# Design review: a nanobody against a Mycobacteriaceae ATP-binding protein

The target, an ATP-binding protein from Mycobacteriaceae: MAQPDTPYVLNTTTGPETLNAIQQTLDHVWSAHDIPEMVRMYMDLAVGEIGANIIEHSGGGKPVHLRMEVRVLPESIQAIFTDDGRPSPIDLSEAEMPDGFSERGRGLAIAHRVLDELSYRRDSDGNHWTLVRSRAE

The starting nanobody, numbered sequentially along its chain: QVQLVESGGGLVQPGGSLRLSCAASGFNFRFSLMIWVRQAPGKGPEWIAYIYSGISRYRDDSTKGRFTISRDNAKNTLYLQMTSLKPEDTALYYCARFRLLFGRIDYRGPGTQVTVSS

A model of the two together, with the target as the first chain:
């Protein structure tokens, strides 16, 4: 078994199979750790949405280098994405729903129902996304 | 390119049933949160139900008892089974890919009309 703080790592250039590779990495994590089914479902959703965002938008039509690290910590699960594409156009501080059907209207409020933390930063190494969820349901 | 195309609407009498379909292409349907939304004449859009990985949520209990959302990942198709239809269910029904983490729809279809009338 992996040590508790050793990450599961995916390094790839984005392409048609990247979301499958992301899910396969998560499946390895789930097979190696006793994680409640709802926690696994929420992490699959959140990780998949960030992965899709990178694949669809970060390269401006070209592949990017994507690294995903997943760590299973004593009380939480952490996923970190790094990509070398262009800055994300997504504004986490506001979600605008033209038809008003989002109850909160902001990504951060929705993230509290799925994730404990969702953050984005950009530096000289590229884009960084951090996703954290408690292991307890 | 992302494409969503709805079908299965039409004119139905009160108490009737319809099954709506949404054919998806141009994105990884299996890993996408999908949602049904309706818009009645003179009203704003109203989400009905969403589904991801076999888990579904409904806006309220009245639609949960009459409407069922489902998906077939092998066919890249989203469904809405509607039963016990009422005149107030008359609306344009469309499917969309919803980004739950960002609180918004990023793609939607043109919709299929459902009309419940005698």
């Amino acid at each position: 078994m992996a040590q508790p703080d050793t990450p599961y790592v995916l390094n790839t250039t984005t392409g048609p199979e990247t979301l499958n590779a992301i899910q396969q990495t998560l499946d390895h994590v789930w097979s190696a750790h006793d994680i409640p089914e709802m926690v696994r479902m929420y992490m699959d959703l959140a990780v998949g949405e960030i992965g899709a965002n990178i694949i669809e938008h970060s390269g401006g039509g070209k592949p990017v280098h994507l690294r995903m690290e997943v760590r299973v910590l004593p009380e939480s699960i952490q996923a970190i994405f790094t990509d070398d594409g262009r800055p994300s156009p997504i504004d986490l501080s506001e979600a605008e729903m033209p038809d008003g059907f989002s109850e909160r209207g902001r990504g951060l409020a929705i993230a509290h129902r799925v994730l404990d933390e969702l953050s984005y930063r950009r530096d000289s190494d590229g884009n960084h996304w951090t996703l954290v969820r408690s292991r307890a349901e | 390119q992302v494409q969503l195309v709805e079908s299965g609407g039409g004119l139905v009498q009160p108490g009737g049933s319809l099954r709506l379909s949404c054919a998806a292409s141009g994105f990884n349907f299996r890993f996408s949160l999908m949602i049904w939304v309706r818009q009645a004449p003179g009203k704003g859009p109203e989400w009905i139900a969403y589904i991801y990985s076999g888990i579904s949520r409904y806006r309220d209990d009245s639609t949960k008892g009459r409407f069922t959302i489902s998906r077939d990942n092998a066919k890249n198709t989203l469904y809405l089974q509607m039963t016990s239809l009422k005149p107030e269910d008359t609306a344009l029904y469309y499917c969309a890919r919803f980004r739950l983490l960002f609180g918004r729809i990023d793609y939607r279809g043109p919709g299929t009309q459902v009309t419940v009338s005698s």

All structures, and each change's effect on binding, were computed rather than measured.

## The CDR loops against the target's helices

The first candidate combined F31L in CDR1 with R99N in CDR3, and sharply lowered predicted affinity relative to the start. Binder Phe31 had rested against target Leu19, Asn20 and Gln23, while binder Arg99 lay against target Glu49 and formed a salt bridge with Glu56. The candidate could not be placed reliably, so its contacts were unknown, and neither change could be blamed alone.

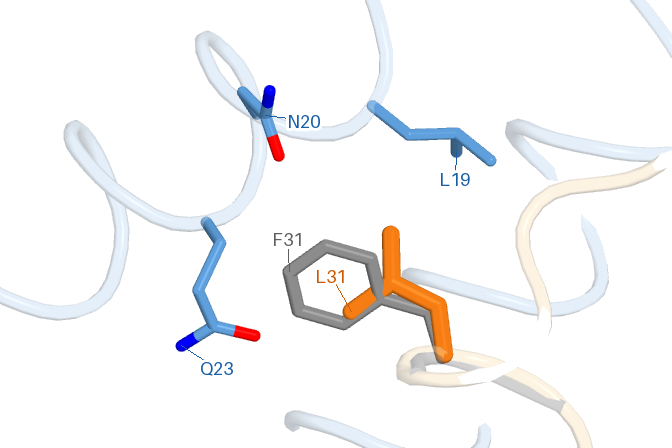
F31L laid onto the earlier pose beside target Leu19, Asn20 and Gln23, with the old side chain gray, the new one orange and target residues blue. Dashes in these pictures mark polar contacts in a single prediction; the text follows the consensus of the predictions, so the two can differ.

In the model, S53K and R57E together appeared to leave the binder far better at binding. In CDR2, Ser53 had only grazed target Met41. Lys53 lay against it, hydrogen-bonded to target Gln23 and formed a salt bridge with target Asp44. Binder Arg57 had brushed target Met38, and Glu57 made no lasting contact. Lysine's reach and charge offered a plausible explanation, though neither change was tested alone. This candidate became the working design.

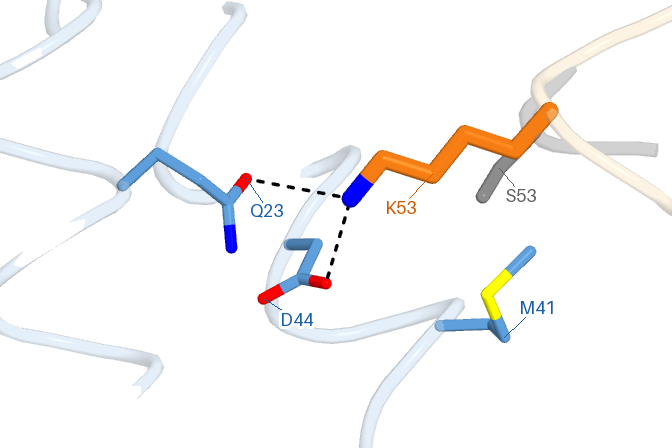
S53K with target Gln23, Met41 and Asp44.

The predicted effect of K53R on binding was about neutral. Arginine kept the contact with target Met41 and the bridge to Asp44 but lost the bond to Gln23, and binder Phe31 lost touch with target Leu19 and Asn20. A long, positive side chain seemed to matter more than that hydrogen bond. Lys53 stayed.

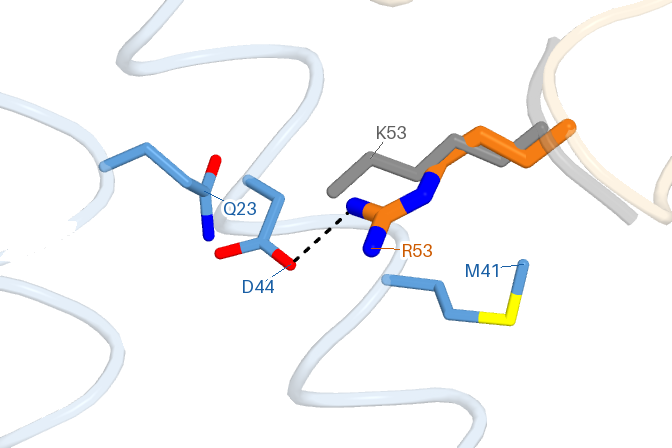
K53R with target Gln23, Met41 and Asp44.

Introducing R99H into CDR3 greatly decreased computed affinity. Histidine scarcely reached target Glu49 and lost the salt bridge to Glu56. Shorter and mostly uncharged, it probably could not replace arginine on this acidic patch, and it was dropped.

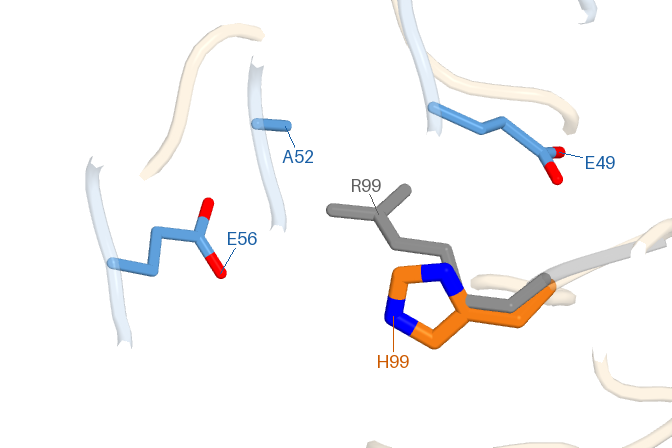
R99H with target Glu49, Ala52 and Glu56.

The modeled complex suggested that Y52V loosened binding compared with the working design. In CDR2, Tyr52 had covered target Asp44 and Leu45 and hydrogen-bonded to their backbone. Valine, lacking both ring and hydroxyl, only skimmed target Tyr42 in a different pose. Tyrosine may have helped orient the binder, and it was kept.

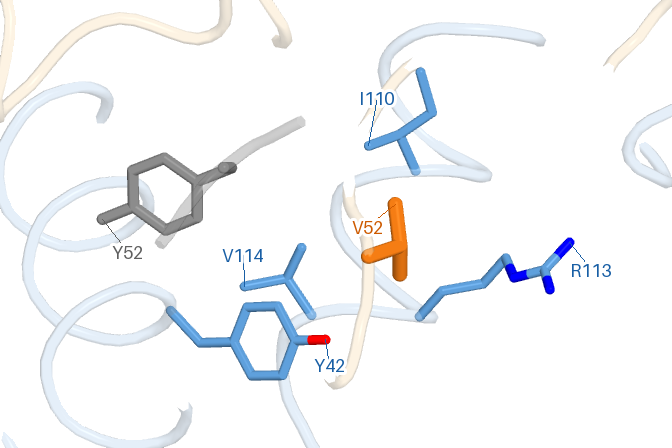
Y52V, with the old binder laid onto the new pose, near target Tyr42, Ile110, Arg113 and Val114.

With the working design as the baseline, K53L plus I105R lowered predicted affinity steeply. Leu53 met target Met41, Tyr42 and Leu45 but gave up lysine's polar links to Gln23 and Asp44. In CDR3, Arg105 traded isoleucine's contact with target Pro98 for a salt bridge to Glu103. The pose shifted, and binder Tyr52 lost its bond to the backbone of target Leu45. Losing lysine's charge may have hurt, but the two effects could not be separated. Neither change was retained.

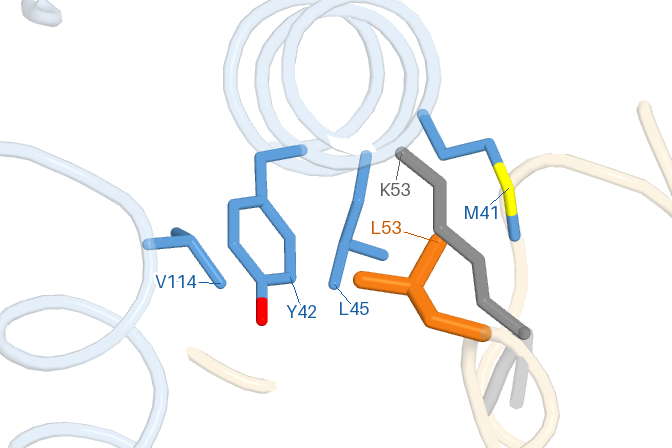
K53L, with the old binder laid onto the new pose, near target Met41, Tyr42, Leu45 and Val114.

F31D appeared to make the modeled binder worse at binding. Aspartate found no stable partner, whereas the ring had covered target Leu19, Asn20 and Gln23. The pose moved, and binder Lys53 lost its links to target Gln23 and Asp44. A small charged group likely made a poor substitute for a broad nonpolar face, and Phe31 remained.

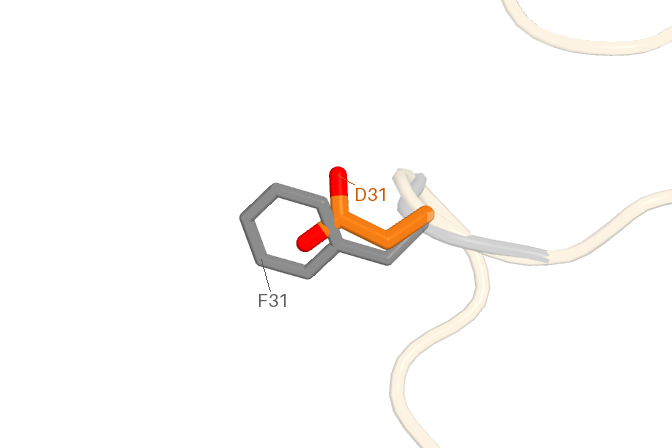
F31D, with the old binder laid onto the new pose and no target residue near enough to draw.

## The target's hydrophobic surfaces and the CDR1 edge

The computed effect of L101M on binding was detrimental. In CDR3, Leu101 had nestled among target Ala46, Glu49, Ile50, Leu115 and Leu118, with its backbone hydrogen-bonded to Glu49. Methionine kept only a contact with Glu49. This largely nonpolar pocket seemed to prefer branched leucine to a flexible, linear chain, and leucine stayed.

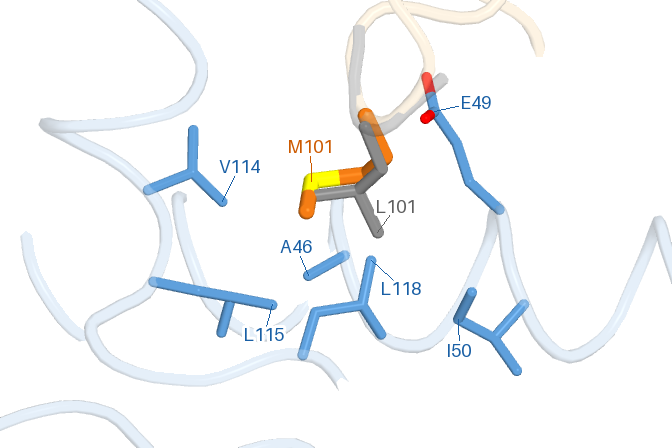
L101M with target Ala46, Glu49, Ile50, Val114, Leu115 and Leu118.

Introducing Y50W into CDR2 increased predicted affinity. Tyrosine had touched target Ile110, while tryptophan spanned both Ile110 and Leu108. The binder's framework Trp47 also gained contact with target Leu108. The larger ring presumably buried more of this hydrophobic patch, and the change entered the working design.

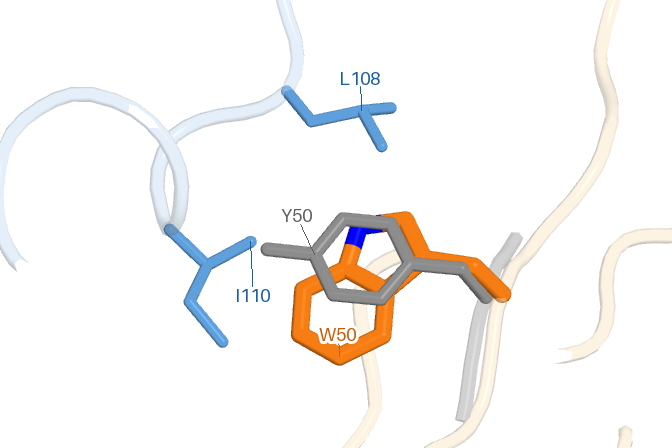
Y50W with target Leu108 and Ile110.

The model suggested that F31G loosened binding against this updated working design. Glycine gave up the contacts with target Leu19, Asn20 and Gln23 and merely brushed Leu45, while binder Asn28 also left target Leu19. New contacts from binder Tyr52 and Ile55 to target Met41 and Tyr42 apparently did not make up for the missing ring. The change was set aside.

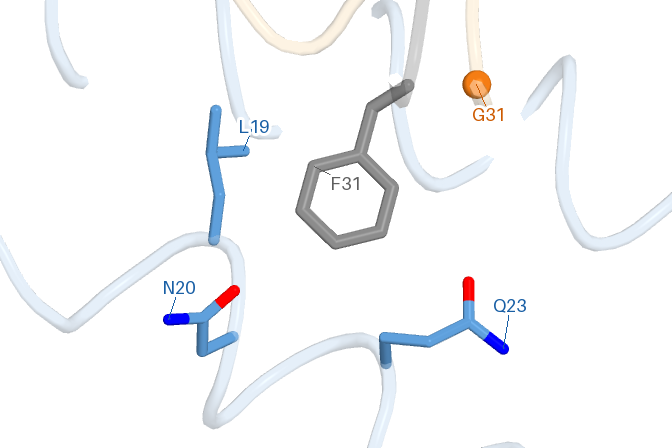
F31G with target Leu19, Asn20 and Gln23.

## The middle of CDR3

Compared with the working design, L100V raised predicted affinity. Valine preserved the backbone hydrogen bond to target Glu49 and the contacts with Ile110, Ala111 and Val114, but no longer reached Leu108. Binder Arg59 gained contact with target Arg106, while binder Phe98 left target Met97. The contacts did not clearly explain the gain, although a compact side chain may have fitted more easily. Val100 was carried forward.

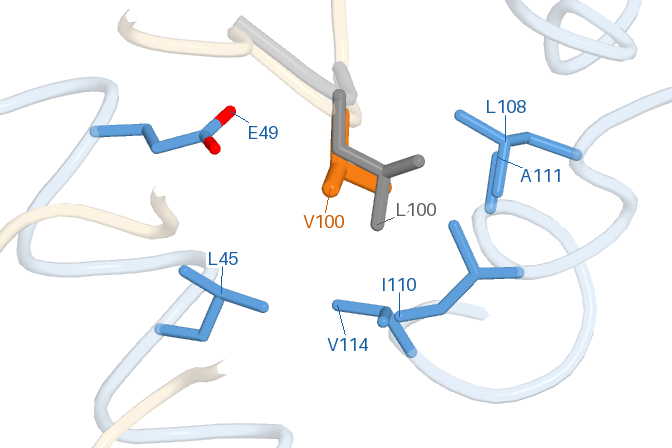
L100V with target Leu45, Glu49, Leu108, Ile110, Ala111 and Val114.

In the model, G103L appeared to leave the binder far worse at binding. Glycine had sat lightly against target Pro98, Gly100 and Phe101. Leucine engaged target Leu108, which both binder Trp47 and Trp50 lost, and Trp47 also lost its bond to the backbone of target Arg106. The added bulk may have displaced the tryptophans or restricted the loop's shape. Glycine was kept.

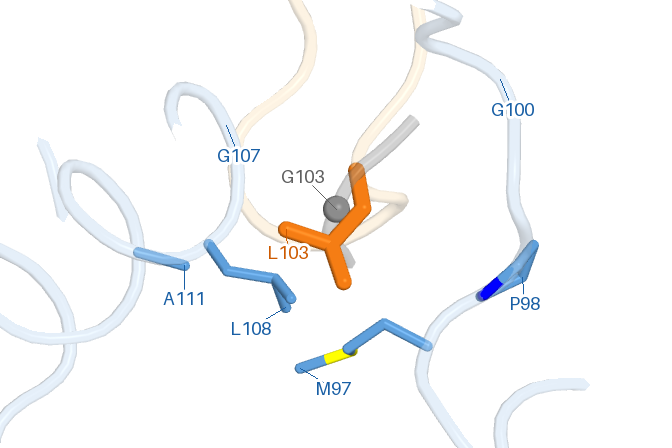
G103L with target Met97, Pro98, Gly100, Gly107, Leu108 and Ala111.

The predicted effect of V100W on binding was unfavorable. Tryptophan retained valine's contacts and added target Leu45, Ala46 and Leu115. However, binder Arg97 lost its salt bridge to target Glu56 and binder Leu101 left target Ala46, even as binder Arg99 gained a bridge to target Glu49. Crowding would fit the order at this position: valine, then leucine, then tryptophan. Val100 remained.

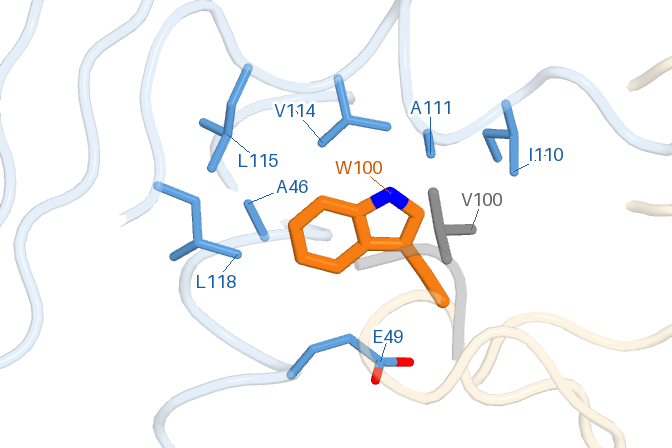
V100W with target Ala46, Glu49, Ile110, Ala111, Val114, Leu115 and Leu118.

Introducing F102W left computed affinity essentially unchanged. Both rings touched target Asn53 and Ile90, and tryptophan exchanged target Trp129 for Glu49 and Ile50. The site seemed to accept either aromatic, and the working design kept Phe102.

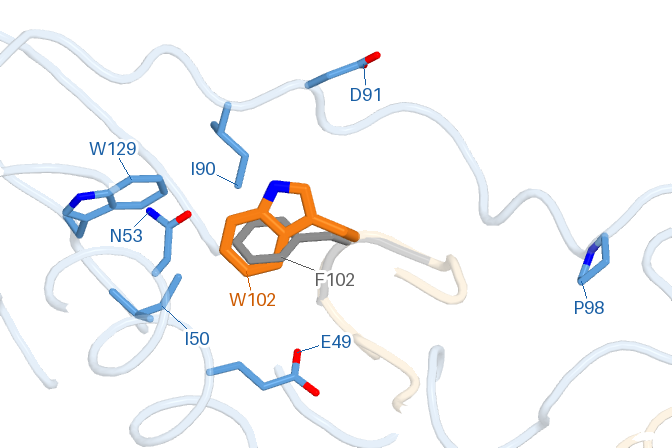
F102W with target Glu49, Ile50, Asn53, Ile90, Asp91, Pro98 and Trp129.

## Target Leu45 and the loop around target Phe101

The modeled complex suggested that L33W greatly loosened binding. In CDR1, tryptophan kept leucine's contact with target Leu45 and added Ile110, but the pose shifted. Binder Arg30 lost its hydrogen bond to target Asn20, and binder Trp47 lost its bond to target Arg106 and its contact with Leu108. The ring was probably too large for the original seating, and it was not adopted.

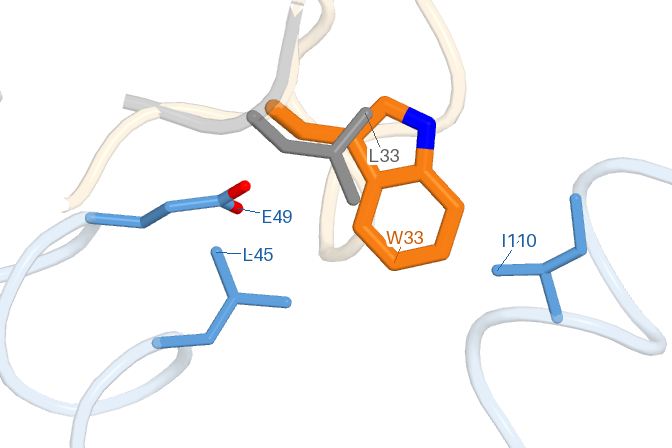
L33W with target Leu45, Glu49 and Ile110.

F98L kept predicted affinity near the working design's baseline. In CDR3, Phe98 had leaned on target Phe101 and Leu108, whereas leucine met Met97. Binder Trp50 lost contact with target Leu108, while binder Trp47 settled against target Arg106. The exchanges seemed to balance, and Phe98 stayed.

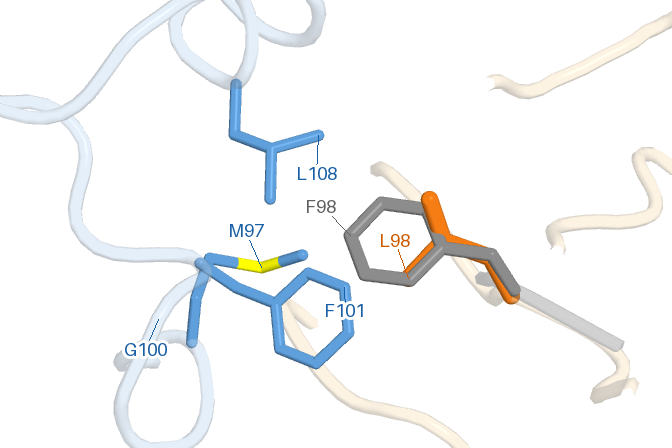
F98L with target Met97, Gly100, Phe101 and Leu108.

## The whole interface

The best design carried Y50W, S53K, R57E and L100V. It was predicted to bind far better than the start, with a confidently modeled interface.

Its sequence: QVQLVESGGGLVQPGGSLRLSCAASGFNFRFSLMIWVRQAPGKGPEWIAWIYKGISEYRDDSTKGRFTISRDNAKNTLYLQMTSLKPEDTALYYCARFRVLFGRIDYRGPGTQVTVSS

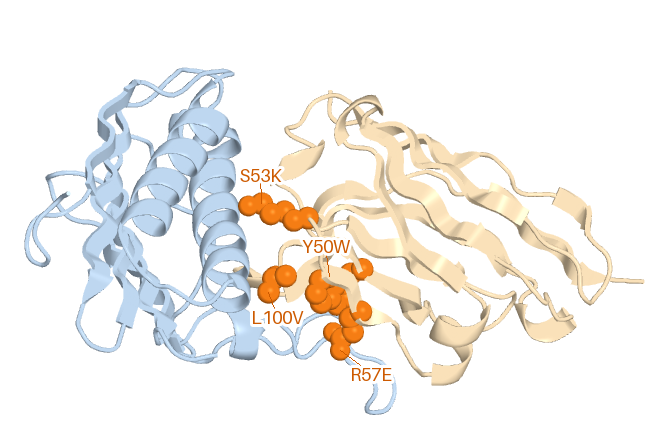
The final complex, with the target pale blue, the binder pale orange and side chains that differ from the start as orange spheres.

The predictions favored long, positive binder side chains opposite the target's acidic residues: lysine or arginine at 53 for target Asp44, and Arg99, alongside Arg97, for target Glu56. Binder Glu57 paired with target Arg113 in the final model, but its contribution was never isolated.

They also favored aromatic rings at three binder positions: Phe31 against target Leu19, Asn20 and Gln23, Tyr52 over target Asp44 and Leu45, and Trp50 across target Leu108 and Ile110. In CDR3, they preferred compact Val100 and pocket-filling Leu101, while tolerating leucine at 98 and tryptophan at 102.

The predictions argued against removing the rings at binder positions 31 and 52, giving up the charge at 99, placing methionine at 101, or adding bulk at 33, 100 or 103. Extra contact from a larger side chain tended to help only when neighboring interactions survived.